# Fitting a nanobody to a bacterial globin

This site on a globin from the Terrabacteria group poses a mixed chemical problem. Leucines, prolines and aromatic rings offer nonpolar surface, while nearby arginines and glutamates need water or polar partners. A binder must cover the former without stranding the latter.

All structures and outcomes here are computed predictions, untested by experiment.

Target sequence: MDPVGLVYKAIGSDEPFYRLVEHFYAGVEKDPILRPLYPEDLAPGKEHLALFLIQRTGGRQTYSEQRGHPRMRQRHMPFKIGRKERDAWIKNMDAALDAVPEFAPHAQTMREFFDSFATFMINQPE

Starting nanobody: QVQLVESGGGLVQAGGSLRLSCAASGSIDDFDIMGWYRQAPGKQRELVAAINDFELLAYADSVKGRFTLSRDNAKNTVYLQMNSLKPEDTAVYYCNVESSGDYWGQGTQVTVSS

Numbering is sequential along each chain, without an antibody scheme. Globin residues are marked "target"; all others belong to the binder. The starting nanobody is the first running best.

## Trial 1: p.Phe31Pro/p.Ile33Lys/p.Phe54Met/p.Leu56Pro

Does this variant show enhanced predicted affinity over the running best?

Result: No, greatly diminished. Beforehand, Phe54 and Leu56 in CDR2 cover a nonpolar patch including target Leu37, Leu49 and Met121. In CDR1, Ile33 meets target Pro78, and the Phe31 backbone hydrogen-bonds to target Arg67. The prolines may distort both loops, but the variant has no reliable pose to inspect.

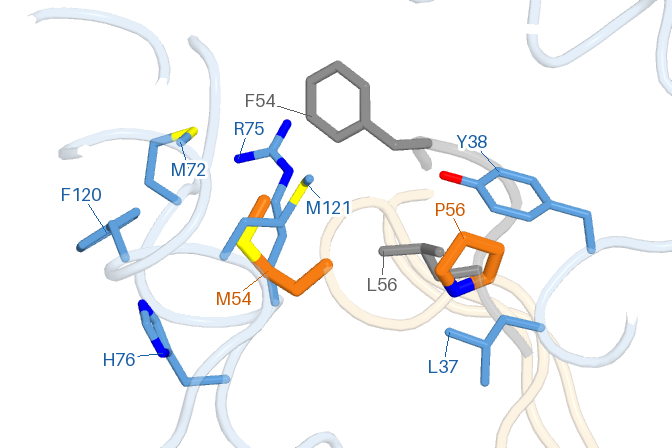
p.Phe54Met/p.Leu56Pro overlaid on the earlier pose, with old side chains gray, new ones orange, and target residues including Leu37, Tyr38 and Met121 blue. Dashes in these pictures mark polar contacts in a single prediction; the discussion ignores those that don't recur across predictions.

## Trial 2: p.Asp30Asn/p.Asn52His/p.Asp53Met

Do these replacements favour or disfavour predicted binding?

Result: They strongly disfavour it. Asp53 forms salt bridges with target Arg67 and Arg75 and a hydrogen bond with target Tyr63. Methionine cannot reproduce these, though without a dependable pose its effect is inseparable from those of Asn30 and the bulkier His52.

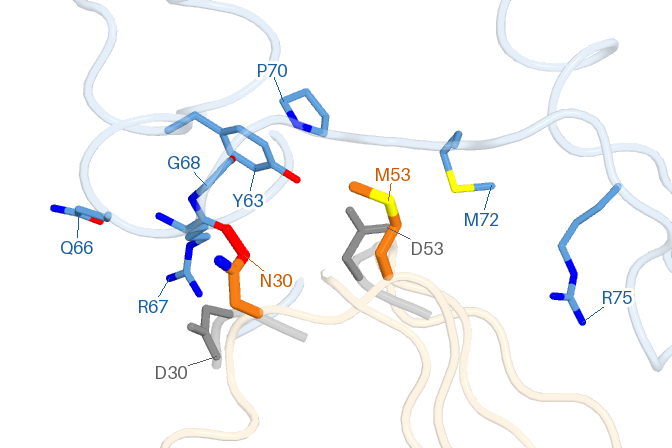
p.Asp53Met/p.Asp30Asn near target Tyr63, Arg67 and Arg75.

## Trial 3: p.Asp30Asn/p.Asp32Asn/p.Ala58Gly/p.Ser100Lys

What is the predicted consequence for binding?

Result: Improvement. Residue 30 moves from target Arg67 to Gln66, Gly58 eases off target Phe79, and Lys100 brushes the stretch around target Glu65. Glu98 takes over residue 32's salt bridge to target Arg71, while Asp53 loses its own bridges. These exchanges do not clearly explain the gain. All four replacements carry forward.

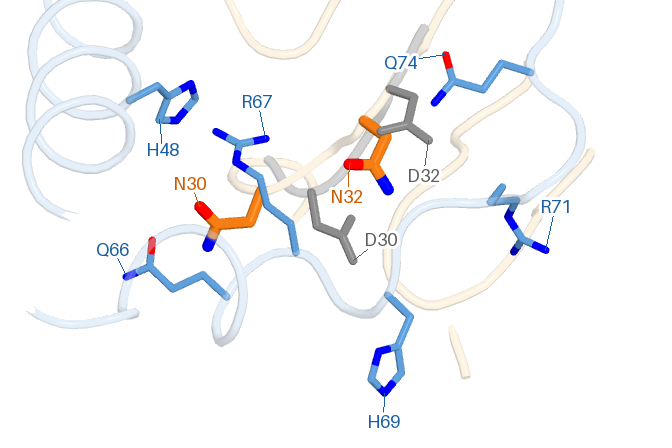
p.Asp32Asn/p.Asp30Asn beside target Gln66, Arg67 and Arg71.

## Trial 4: p.Leu57Gln/p.Glu98Thr/p.Ser99Leu/p.Asp102Thr

Does this set make the modelled association less stable?

Result: Yes, less stable. Gln57 keeps leucine's contacts and adds a hydrogen bond to the target Tyr38 backbone, but Thr98 gives up the salt bridge to target Arg71. The binder also shifts, bringing its own Arg71 near target Arg67, where the like charges probably repel.

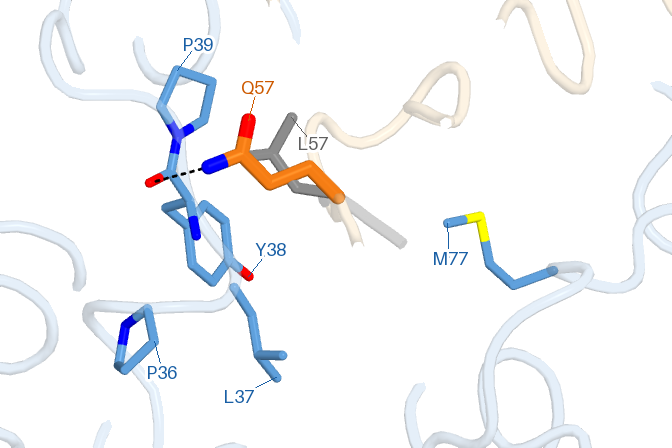
p.Leu57Gln against target Leu37, Tyr38 and Pro39.

## Trial 5: p.Glu55Leu/p.Leu56Trp/p.Tyr59Asn

Is predicted affinity enhanced over the running best?

Result: No, sharply diminished. No credible pose emerges. Leu55 cannot keep glutamate's hydrogen bond to target His48, and tryptophan may overfill Leu56's place against target Leu37, Tyr38 and Met121. Tyr59 has little contact to lose.

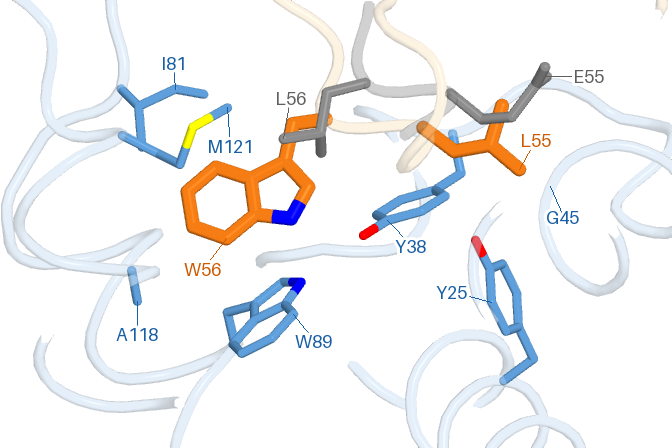
p.Glu55Leu/p.Leu56Trp with target Tyr38, Gly45 and Met121.

## Trial 6: p.Phe54Asp/p.Leu57Ile/p.Asp102Ala

Is modelled binding favoured or disfavoured?

Result: Heavily disfavoured. Phe54 sits among target Leu49, Phe52, Tyr63, Phe117 and Met121. Burying a carboxylate there would probably be costly, although the variant's placement is uncertain and the other replacements may contribute.

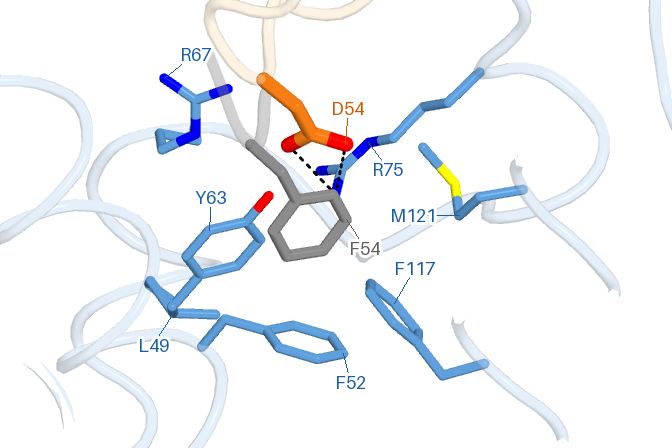
p.Phe54Asp with target Leu49, Phe52 and Phe117.

## Trial 7: p.Asp53Pro

What, briefly, happens to predicted binding?

Result: A steep decline. The hydrogen bond to target Tyr63 disappears and the binder shifts, separating Ile51 from target Pro39 and breaking the Glu98 salt bridge. In this version of the loop, proline's rigid backbone seems hard to accommodate.

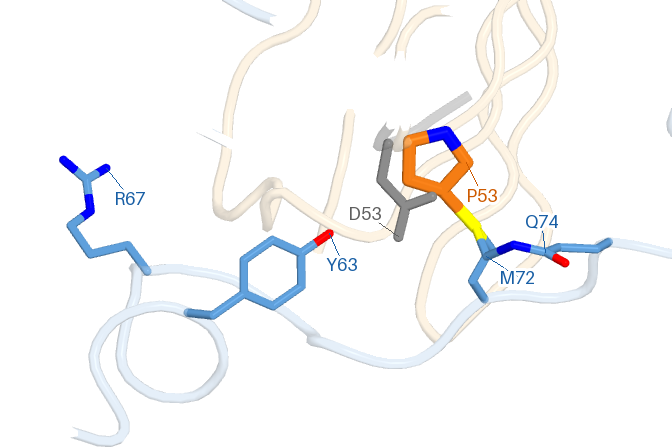
p.Asp53Pro near target Tyr63 and Arg67.

## Trial 8: p.Ile33Leu

Does the computed association become less stable?

Result: No, stability is about the same. Either isomer only grazes target Met77, so branching seems to matter little here, although Leu56 loses its contact with target Met121. The running best keeps Ile33.

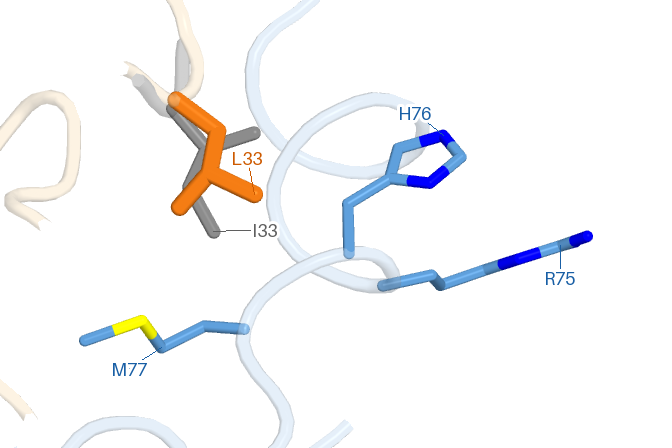
p.Ile33Leu beside target Arg75, His76 and Met77.

## Trial 9: p.Ile51Leu/p.Leu57Phe/p.Tyr59Lys

Does this variant have higher predicted affinity?

Result: No, much lower. Ile51 and Leu57 both rest on target Pro39, and Leu57 pairs backbone to backbone with target Leu37. Reshaping them may spoil that fit, and Lys59 adds a charge, but no trustworthy pose settles the cause.

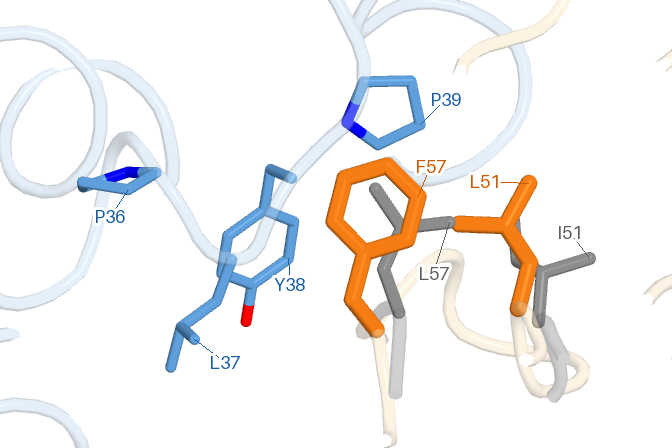
p.Leu57Phe/p.Ile51Leu with target Leu37, Tyr38 and Pro39.

## Trial 10: p.Asp29Phe

Does this replacement favour or disfavour computed binding?

Result: It disfavours binding. Phe29 retains the backbone hydrogen bond to target His48 and adds packing against target Pro44, Glu47 and His48. The contacts do not explain the loss.

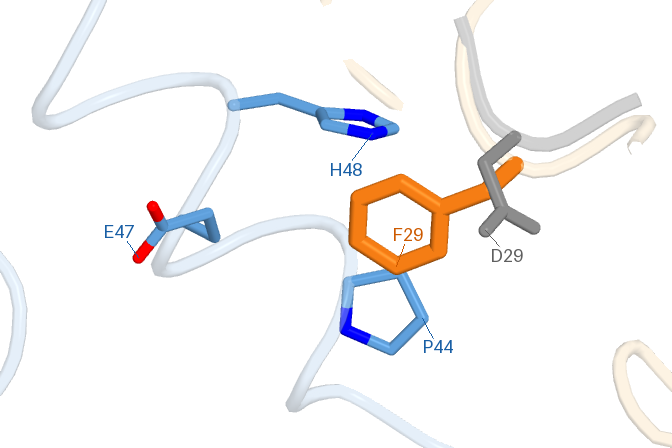
p.Asp29Phe against target Pro44, Glu47 and His48.

## Trial 11: p.Phe54Asp/p.Leu57Ile/p.Gly58Thr/p.Gly101Ser

What is the expected consequence for binding?

Result: A large decline. Both glycines lie at the fringe of the interface. The other two replacements recur from trial 6, again without a reliable pose, which casts suspicion on that pair and, chemically, on losing the Phe54 ring.

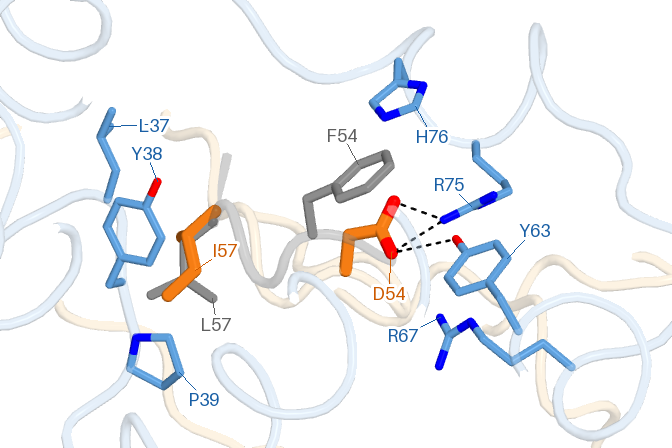
p.Phe54Asp/p.Leu57Ile near target Leu37, Pro39 and Tyr63.

## Trial 12: p.Ser99Phe/p.Lys100Leu/p.Gly101Met

Is the association predicted to become less stable?

Result: Yes, far less stable. The original CDR3 residues skim a polar stretch including target Glu65, Arg67 and Arg71. Greasy side chains would offer those charges no partners, a plausible reason the variant finds no convincing placement.

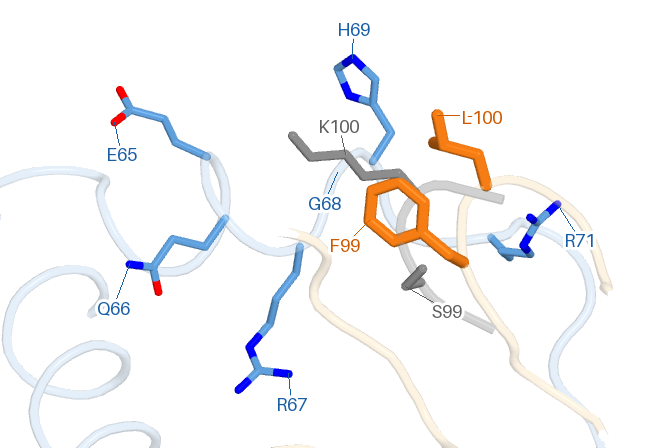
p.Lys100Leu/p.Ser99Phe overlaid on the earlier pose, near target Glu65, Arg67 and Arg71.

## Trial 13: p.Glu55Gly

Is computed affinity enhanced over the running best?

Result: Yes, enhanced. Glycine surrenders packing against target Pro39, Pro44 and Gly45 and a hydrogen bond to target His48. In return, Asp53 settles against target His48 and regains its salt bridge to target Arg67, which Asn32 now leans on too. Less bulk or a freer backbone may let these neighbours seat better. Gly55 carries forward.

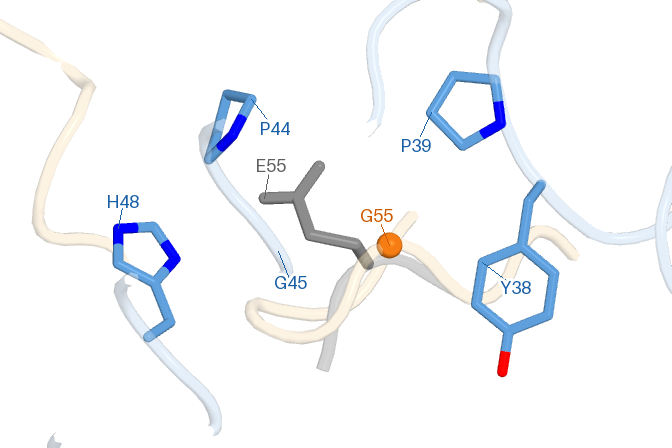
p.Glu55Gly beside target Pro39, Gly45 and His48.

## Trial 14: p.Asp29Tyr/p.Phe31Tyr/p.Asp53Pro

Does this combination favour or disfavour predicted binding?

Result: It favours binding. Tyr29 lies against target Pro44 and hydrogen-bonds to target Glu47, a bond Phe29 lacks in trial 10. Tyr31 preserves phenylalanine's contacts. Pro53 loses the links to target Tyr63 and Arg67 but holds on to target His48.

Unlike in trial 7, proline now has Gly55 nearby, which may help the loop accept it; alternatively, the tyrosines may outweigh its cost. All three replacements carry forward.

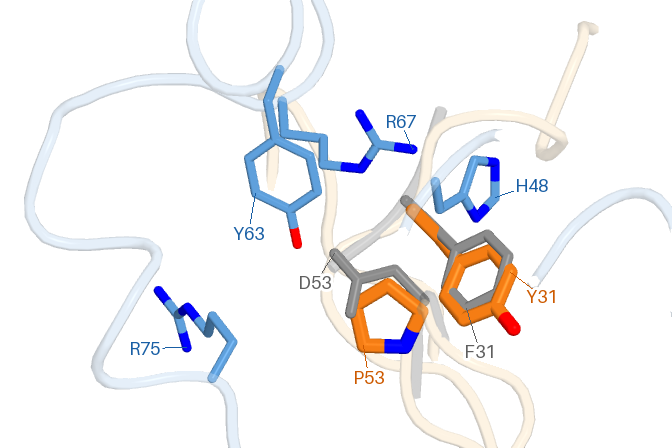
p.Asp53Pro/p.Phe31Tyr with target His48, Tyr63 and Arg67.

## Trial 15: p.Tyr29Asp/p.Asn52Tyr/p.Glu98Arg/p.Lys100Arg

In short, how does modelled binding change?

Result: A severe decline. The variant removes the Tyr29 ring from target Pro44 and Glu47 and replaces Lys100, which hydrogen-bonds to the target Glu65 backbone. Arg98 may repel the target's arginines and Tyr52 may crowd CDR2, but the pose is too uncertain to tell.

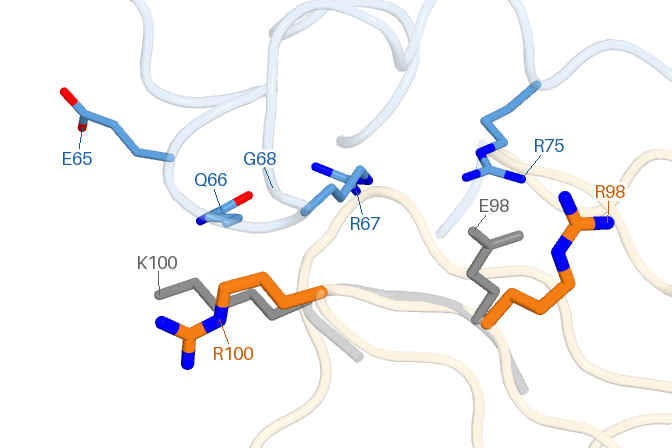
p.Glu98Arg/p.Lys100Arg overlaid on the earlier pose, near target Glu65, Arg67 and Arg75.

## Trial 16: p.Ile33Leu/p.Met34Leu/p.Ser99Thr

Do these replacements make the predicted association less stable?

Result: No, it becomes more stable. Residues 33 and 34 make no lasting target contact before or after, and Thr99 only brushes target Gln66 and Arg67. Tyr29 takes over from Tyr31 in packing against target His48. The benefit may be indirect, through loop positioning. All three replacements are kept.

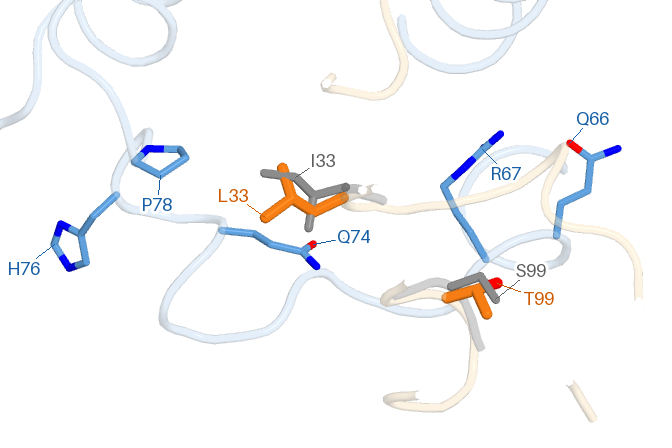
p.Ile33Leu/p.Ser99Thr with target Gln66, Arg67 and Pro78.

## What this target wants from a binder

The trial 16 design is the overall best, predicted to bind far better than the start. It carries p.Asp29Tyr/p.Asp30Asn/p.Phe31Tyr/p.Asp32Asn/p.Ile33Leu/p.Met34Leu/p.Asp53Pro/p.Glu55Gly/p.Ala58Gly/p.Ser99Thr/p.Ser100Lys.

Final sequence: QVQLVESGGGLVQAGGSLRLSCAASGSIYNYNLLGWYRQAPGKQRELVAAINPFGLLGYADSVKGRFTLSRDNAKNTVYLQMNSLKPEDTAVYYCNVETKGDYWGQGTQVTVSS

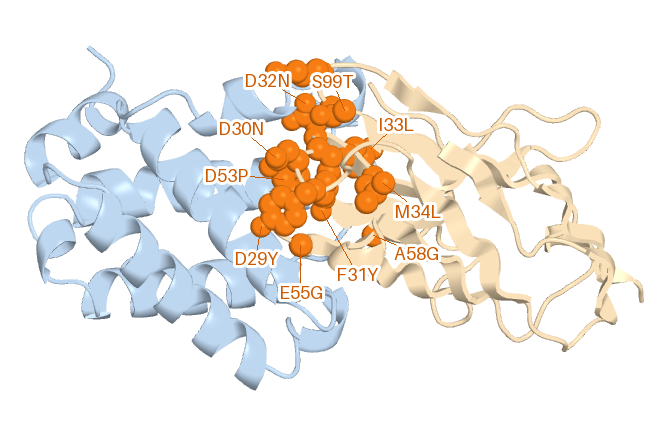
The final complex, with the target pale blue, the binder pale orange and side chains that differ from the start as orange spheres.

The predictions favour a nonpolar CDR2 core: an aromatic Phe54 among target Leu49, Phe52 and Phe117, and aliphatic Ile51, Leu56 and Leu57 along target Leu37 to Pro39. Glycine is preferred to glutamate at 55. Alongside, Leu47 and Ala50 cover target Phe79.

Around that core, they favour polar partners: Tyr29 for target Glu47, neutral amides at 30 and 32 around target Arg67, Lys100 for the target Glu65 backbone, and an acidic Glu98 by target Arg71 and Arg73.

They disfavour phenylalanine at 29, and accept Pro53 only in the company of Gly55 and the CDR1 tyrosines. They also caution against charge at 54, larger rings at 56 or 57, and a greasy CDR3, though those warnings rest on combined replacements.